Side-chain replacements in a nanobody modeled against an OsmC family protein

The target is a bacterial protein of the OsmC family, possibly a single domain of it. The site comprises two strands (within Glu70 to Thr75 and Gln93 to Asp97 of the sequence below), the loop that follows them and the face of a helix.

Target sequence: MNITATIRNSRQDNDIVVETQGNQKTIPIPGKPAGGGSSVNGGELLFLALATCFCNDIYREAARRNVTIESVAVTVTGEFGGEGDPASNISYQVQIDSDSPDSEIQDLIRHVDTVAEIHNTLRKGVRVSLRDAA

Starting nanobody sequence: QVQLQESGGGLVQAGGSLRLSCTYSGQISTIRAMGWFRQAPGKERETVATIRWITGETQYADAVKGRFTISRDNAKDTVYLEMNSLKPEDTAVYYCASIRKRRPSDGNMNWGQGTQVTVSS

Co-folded model of the target and the binder:
Amino acid sequence: MNITATIRNSRQDNDIVVETQGNQKTIPIPGKPAGGGSSVNGGELLFLALATCFCNDIYREAARRNVTIESVAVTVTGEFGGEGDPASNISYQVQIDSDSPDSEIQDLIRHVDTVAEIHNTLRKGVRVSLRDAA
Amino acid sequence: QVQLQESGGGLVQAGGSLRLSCTYSGQISTIRAMGWFRQAPGKERETVATIRWITGETQYADAVKGRFTISRDNAKDTVYLEMNSLKPEDTAVYYCASIRKRRPSDGNMNWGQGTQVTVSS
Repeated sequence: MNITATIRNSRQDNDIVVETQGNQKTIPIPGKPAGGGSSVNGGELLFLALATCFCNDIYREAARRNVTIESVAVTVTGEFGGEGDPASNISYQVQIDSDSPDSEIQDLIRHVDTVAEIHNTLRKGVRVSLRDAA
Repeated sequence: QVQLQESGGGLVQAGGSLRLSCTYSGQISTIRAMGWFRQAPGKERETVATIRWITGETQYADAVKGRFTISRDNAKDTVYLEMNSLKPEDTAVYYCASIRKRRPSDGNMNWGQGTQVTVSS
């Protein structure tokens, strides 16, 4: 499954397009009021990627278990040290509203923790490469 | 388990206002809602107001609509009940509770210790 994300930024425009296997969507994130960058920063988007992936995986895995989910909230926290430093102390909390027994919901959460793709991407520590060397 | 502690009760004149606070801690991952309940002497405990935990949707007993407001401050781990235009019939012990499921049972409700509100004529 091929995924791309593109930001095209100028002082007047902040155009964001994401795509999965050719299916494009725009994300309406404003540029900074003074210009020069996006109003939502990279750390916020990284933590949102963790939250979104987990949320979607809850619904996917709940369906496989015949568990009905009323609502889900996922909150991801962490910190960046100085400039150029990676994130650290990333943790998250999950809230689920369901009529299913609490033990089934806790088992669901533990299972999704093991299969959540963005969690596992960070846990693995994958290589990120700059291309376009001349 | 969620731990709940109420505060803010007291004696107030009819027409006055109070704000109740419920500080919560512990495991909140599966709670459905939090709410305020009250029990007047010789009466059964009744629902006053609820707030759905994830969506923020509120519901109120008819007797308090327009006068009471339930709200939540996640930064302070606190749920509030703002009580305005208080009447003598609002006199009761007020309880904070967390609600895990729709099914009524004591196992689905976790209660605080209660705080007395007394409204004098």

Numbering runs sequentially along each chain rather than following an antibody scheme. All structures and effects on binding are computed, and none has been tested experimentally.

The starting design is the first running best. Its CDR1 loop pairs with the backbone of target Ile96 and reaches the helix, CDR2 lies across the strands, and basic side chains from all three CDRs meet target Asp97, Asp99 and Asp102. Every replacement below is in the binder.

The first mutant changes threonine 55 to serine and arginine 100 to lysine. Thr55 only grazes target Ser71, while Arg100 forms a salt bridge with target Asp102. Carrying both replacements, the modeled complex appears less stable than the running best. No reliable pose emerges. Lysine keeps the charge but may not reproduce arginine's reach and forked hydrogen bonding, although the serine could also be responsible.

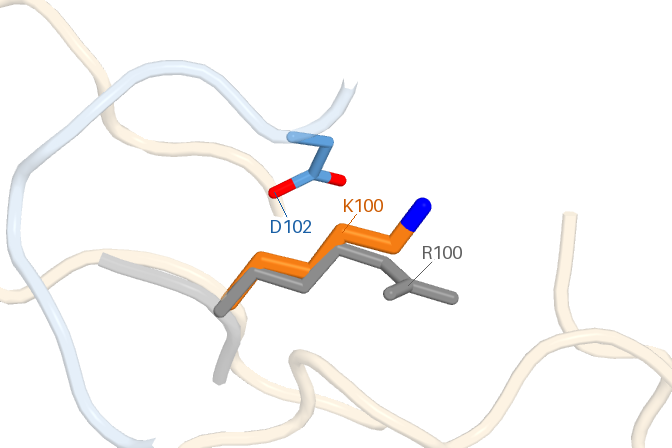
Arginine 100 to lysine beside target Asp102, with the old side chain gray, the new one orange and target residues blue. Only one of the repeated predictions is pictured each time, with dashes for its possible hydrogen bonds; the text follows the consensus of the predictions, so the two can differ.

The next mutant combines tryptophan 53 to lysine with lysine 101 to tyrosine. Trp53 rests against target Gln95, and Lys101 bonds to the backbone of target Ser100 and pairs with target Asp102. This mutant is predicted to be a far looser binder than the running best. Its placement is uncertain, plausibly because an aromatic contact and a charge pair are removed together.

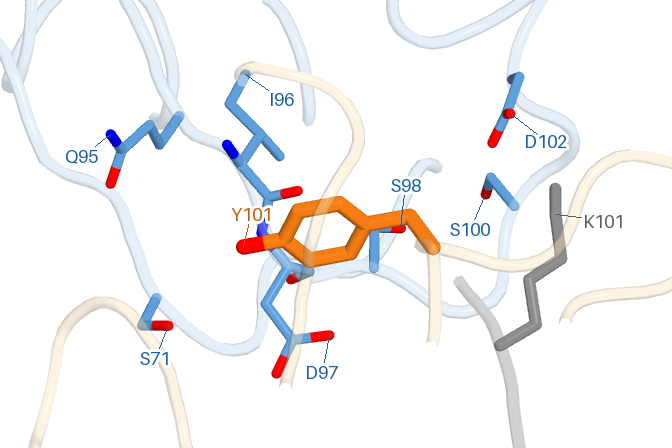
Lysine 101 to tyrosine, laid onto the earlier pose, near target Ser98, Ser100 and Asp102.

Threonine 30 to leucine is tested with arginine 102 to lysine. Thr30 hydrogen-bonds to target Asp102 and leans on Ile105, while binder Arg102 just brushes target Glu70 and Asp99. With these replacements, the binder is predicted to grip the target better, and it becomes the running best. Leu30 gives up the hydrogen bond and lies against both helix residues, and Lys102 makes a backbone hydrogen bond to target Asp99. A larger nonpolar side chain probably suits the helix face, but either replacement could account for the gain.

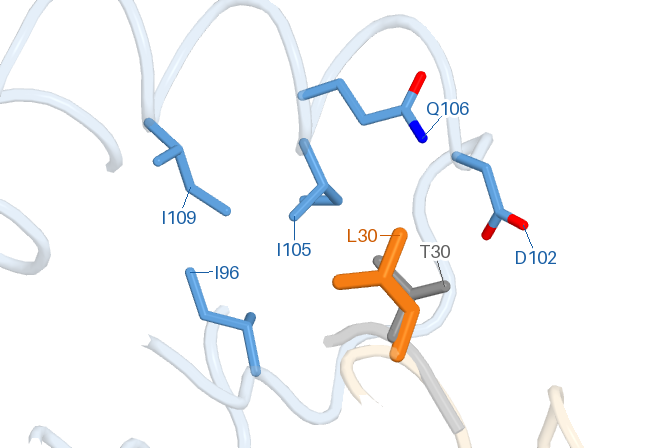
Threonine 30 to leucine among target Ile96, Asp102, Ile105, Gln106 and Ile109.

Another mutant changes leucine 30 to arginine and arginine 52 to glutamate, replacing the helix contact and a salt bridge to target Asp97. It seems from the model to bind less strongly than the running best. Arg30 pairs with target Asp102 and bonds to the backbone of Ile96, Ser98 and Ser100, but Glu52 finds no lasting partner. The pose shifts, drawing binder Ile54 off target Ser71 and Val72. Repulsion between Glu52 and target Asp97 may outweigh the new bonds.

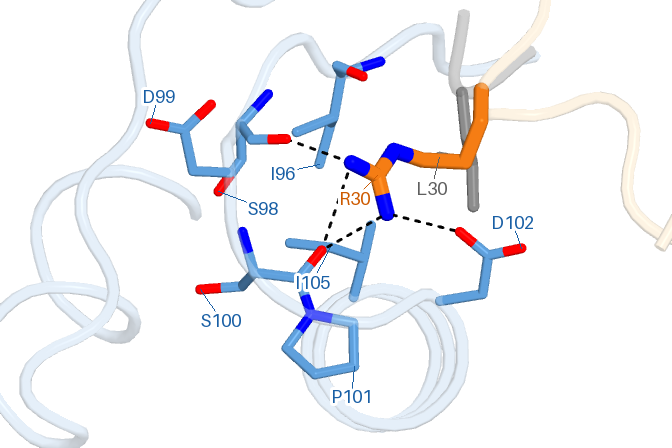
Leucine 30 to arginine beside target Ile96, Ser98, Ser100, Asp102 and Ile105.

Arginine 32 to lysine alters a residue that lies against target Asp97 and forms salt bridges with it and Asp99. Taken on its own, the replacement is predicted to disfavor binding strongly. The model settles on no dependable pose. Positive charge alone is evidently insufficient, perhaps because arginine's broad guanidinium group can span neighboring carboxylates.

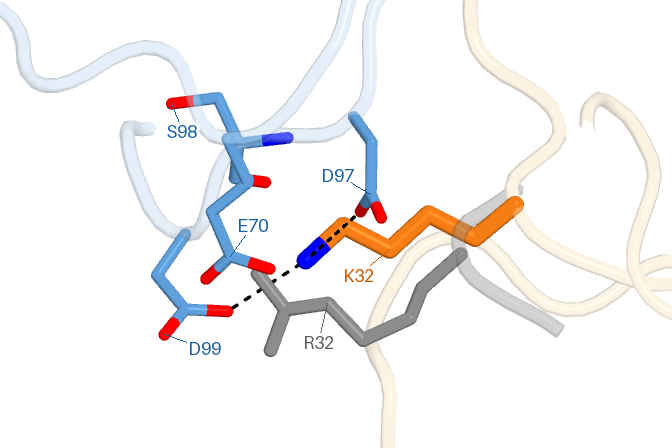
Arginine 32 to lysine near target Glu70, Asp97 and Asp99.

Arginine 32 to glutamate reverses the charge facing those same aspartates. Carrying it, the modeled complex appears much less stable than the running best. The binder cannot be placed with confidence, consistent with losing the guanidinium group and adding an acid to an acidic patch.

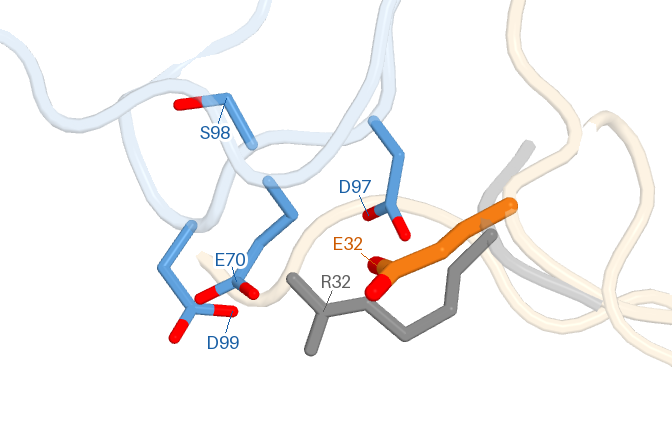
Arginine 32 to glutamate, laid onto the earlier pose, near target Glu70, Asp97 and Asp99.

Leucine 30 to phenylalanine is paired with threonine 55 to aspartate. Leu30 sits on target Asp102 and Ile105, and Thr55 skims target Ser71. The result is a far looser predicted binder than the running best, with no well-defined pose. The rigid ring may crowd the helix, or the added negative charge may be unwelcome near this acidic site.

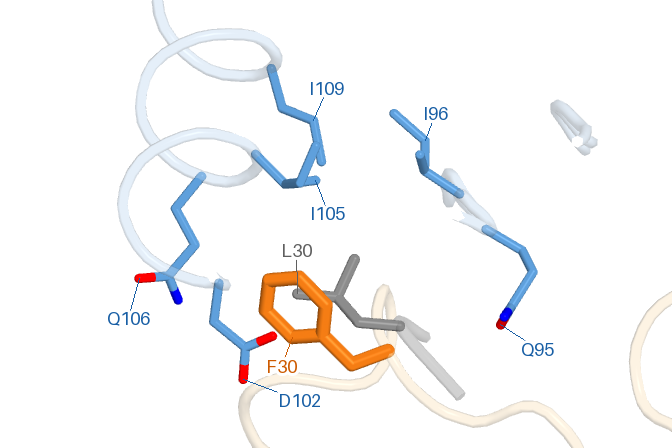
Leucine 30 to phenylalanine among target Ile96, Asp102, Ile105, Gln106 and Ile109.

Arginine 32 to tyrosine puts an aromatic ring in place of the side chain bridging target Asp97 and Asp99. With it, the binder is expected to grip the target much worse. Tyr32 still lies against Asp97 but forms no salt bridge. The pose moves, and binder Lys101 leaves target Ser100 and Asp102 for Glu70. Together with the lysine and glutamate results, this suggests that arginine's shape and charge jointly hold the binder in register.

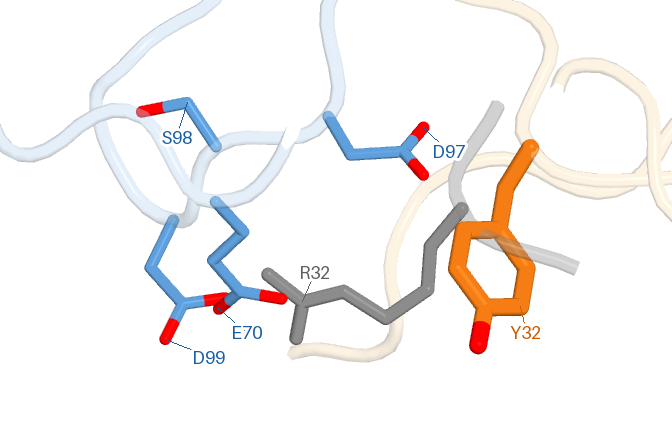
Arginine 32 to tyrosine near target Glu70, Asp97 and Asp99.

Serine 29 to arginine accompanies isoleucine 54 to valine. Ser29 pairs backbone to backbone with target Ile96, and Ile54 covers target Ser71, Val72, Ala73, Gln95 and Ile96. In the model, this variant seems to bind less strongly than the running best. Arg29 keeps the backbone pairing and reaches target Val94 and Ile109, while Val54 loses Ile96 and binder Arg32 loses target Asp99. The shorter valine may fill its patch less well, or the arginine may sit poorly among nonpolar neighbors.

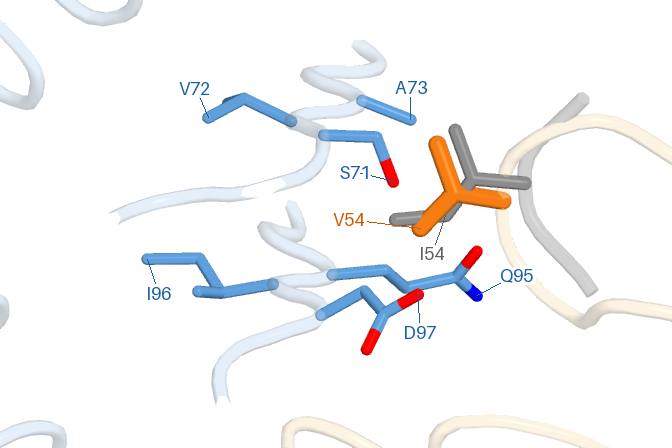
Isoleucine 54 to valine over target Ser71, Val72, Ala73, Gln95 and Ile96.

Serine 29 to threonine and arginine 100 to isoleucine alter the residue paired with target Ile96 and a salt-bridge partner of target Asp102. Taken together, they are predicted to disfavor binding strongly. No convincing pose remains. Isoleucine cannot pair with a carboxylate, and threonine's branch may crowd the strand pairing, but the two effects are not separated.

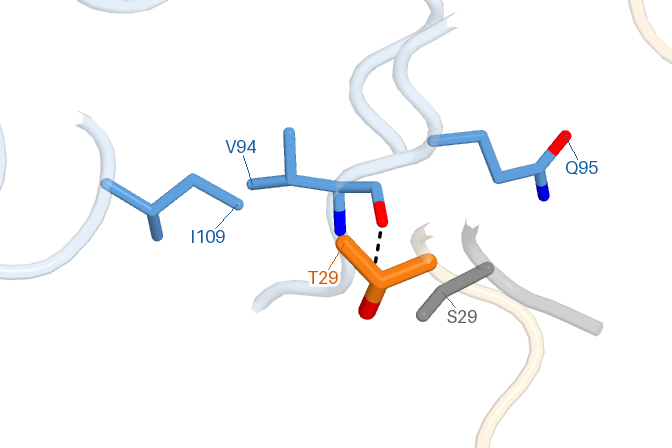
Serine 29 to threonine near target Val94, Gln95 and Ile109.

Serine 29 to alanine is combined with isoleucine 54 to aspartate, affecting the backbone link to target Ile96 and the packing across the strands. Carrying this pair, the computed complex appears far less stable than the running best. Its geometry is unresolved. Burying a carboxylate against target Val72 and Ala73 is probably costly, and the missing serine hydroxyl may contribute.

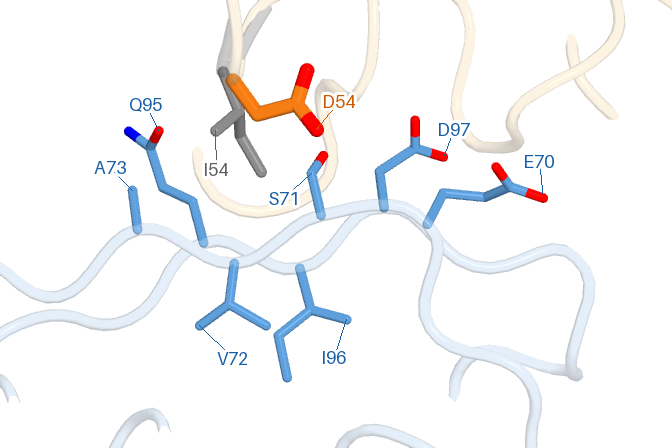
Isoleucine 54 to aspartate, laid onto the earlier pose, over target Ser71, Val72, Ala73, Gln95 and Asp97.

Tryptophan 53 to phenylalanine shrinks a ring that now makes only glancing contact with target Gln95. This mutant is predicted to be a tighter binder than the running best and takes its place. Phe53 touches Gln95 just as lightly, but binder Ile28 gains a backbone hydrogen bond to that residue and Ser29 bonds to the backbone of target Val94. Binder Ile54 trades target Ile96 for Asp97, and Arg32 releases target Asp99. The smaller ring may let CDR1 settle closer to the strand.

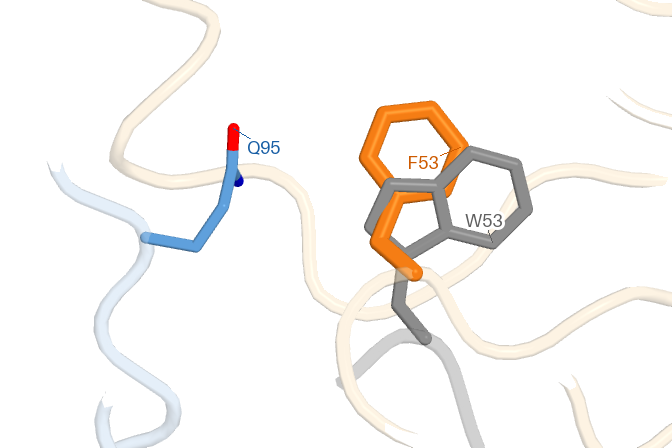
Tryptophan 53 to phenylalanine beside target Gln95.

Isoleucine 28 to threonine is tested with aspartate 106 to proline. Ile28 makes the backbone hydrogen bond to target Gln95, while binder Asp106 has no persistent target contact. With both replacements, the binder is predicted to grip the target better, and it becomes the running best. Thr28 keeps the bond, Pro106 likewise has no steady partner, and binder Gln27 gains a hydrogen bond to target Gln106. The contacts explain little, though proline might stiffen CDR3 while removing a negative charge.

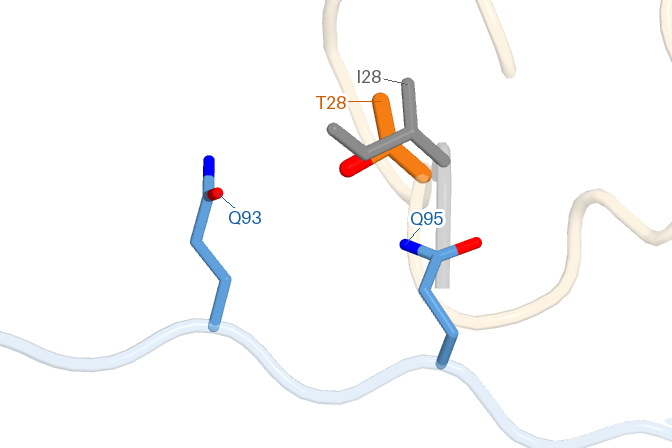
Isoleucine 28 to threonine near target Gln93 and Gln95.

Lysine 101 to arginine changes a residue that bonds to the backbone of target Ser98 and Ser100, rests on Asp99 and pairs with Asp102. The variant seems, by prediction, to bind less strongly than the running best. Arg101 bonds to the backbone of target Asp99 and Ser100 but lacks the salt bridge. Binder Arg100 gains bonds to the loop backbone, while Lys102 loses its own. Lysine's compact amine probably fits this turn better.

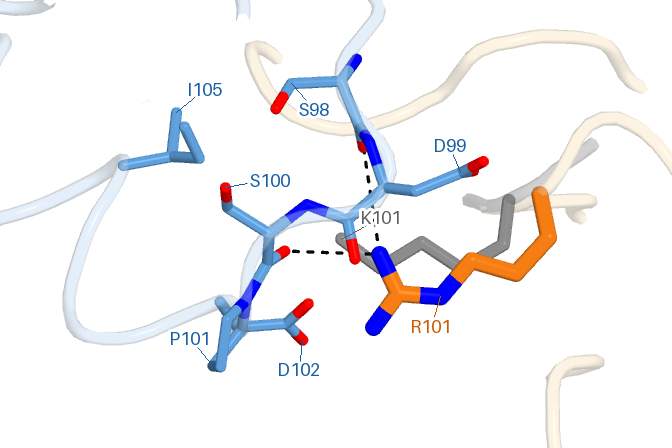
Lysine 101 to arginine against target Ser98, Asp99, Ser100 and Asp102.

Threonine 28 to isoleucine comes with leucine 30 to serine. Thr28 has the backbone bond to target Gln95, and Leu30 contacts target Asp102, Ile105 and Gln106. Taken as a pair, the replacements are expected to disfavor binding strongly, and no trustworthy pose is found. Because earlier designs accommodate Ile28, lost packing against the helix is the likelier cause.

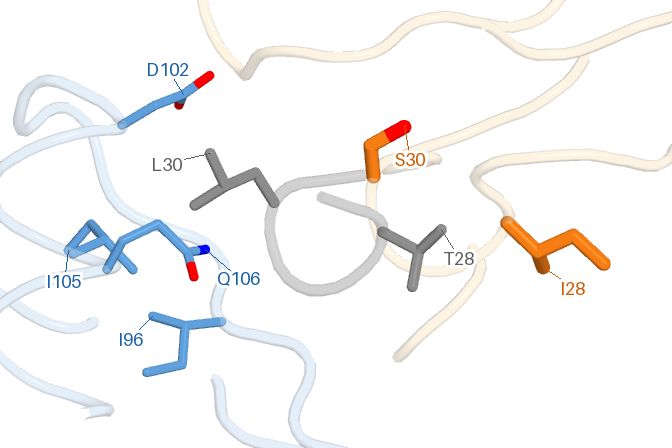
Leucine 30 to serine, made with threonine 28 to isoleucine, near target Ile96, Asp102, Ile105 and Gln106.

Threonine 28 to tyrosine and serine 29 to lysine replace residues bonded to target Gln95, Val94 and Ile96. Carrying them, the modeled complex appears much less stable than the running best. Lys29 retains the Ile96 pairing, but the bonds to Val94 and Gln95 disappear, as does that between binder Gln27 and target Gln106. The larger side chains probably keep CDR1 from lying flush with the strand.

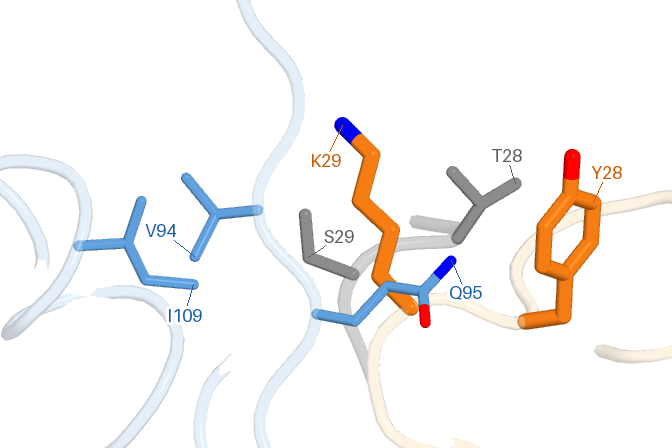
Serine 29 to lysine, made with threonine 28 to tyrosine, near target Val94, Gln95 and Ile109.

Isoleucine 54 to tyrosine enlarges the residue covering target Ser71, Val72, Ala73, Gln95 and Asp97. The resulting binder is predicted to be far looser than the running best. It has no credible pose, suggesting that the ring is too bulky for this patch.

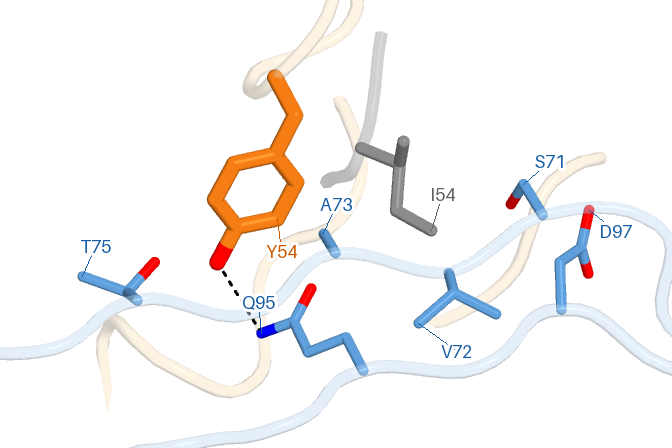
Isoleucine 54 to tyrosine over target Ser71, Val72, Ala73, Thr75, Gln95 and Asp97.

The best design overall carries isoleucine 28 to threonine, threonine 30 to leucine, tryptophan 53 to phenylalanine, arginine 102 to lysine and aspartate 106 to proline. It is predicted to bind far better than the starting design, with a confidently modeled interface.

Final nanobody sequence: QVQLQESGGGLVQAGGSLRLSCTYSGQTSLIRAMGWFRQAPGKERETVATIRFITGETQYADAVKGRFTISRDNAKDTVYLEMNSLKPEDTAVYYCASIRKKRPSPGNMNWGQGTQVTVSS

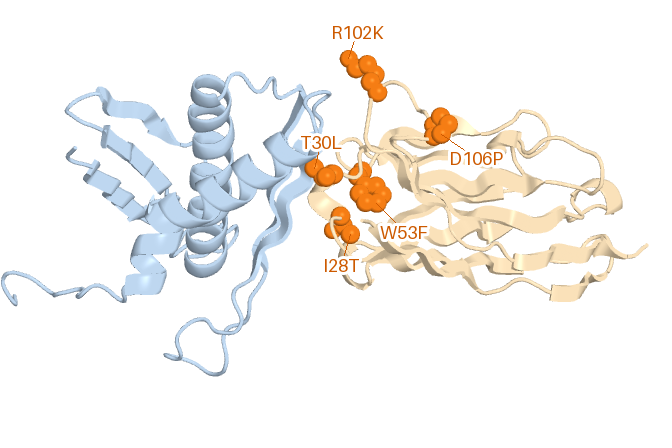
The final complex, with the target pale blue, the binder pale orange and side chains that differ from the start as orange spheres.

For this target, the predictions favor a binder that lies close along the strand and meets the acidic residues with particular basic side chains. Binder Arg32 pairs with target Glu70 and Asp97, Arg52 with Asp97, and Arg100 and Lys101 with Asp102. Arginine and lysine do not appear interchangeable, since position 32 prefers the former and 101 the latter. Compact binder residues at 28 and 29 accompany hydrogen bonding along target Val94 to Ile96, helped by phenylalanine rather than tryptophan at binder position 53. Medium-sized aliphatic side chains suit binder position 30, against the helix, and 54, across the strands.

The predictions disfavor an acid or tyrosine at binder position 32 and a bulky ring at 54. Less certainly, because these replacements are tested only in pairs, they argue against acids in CDR2, large side chains at 28 and 29, departures from Arg100, and shrinking or enlarging Leu30.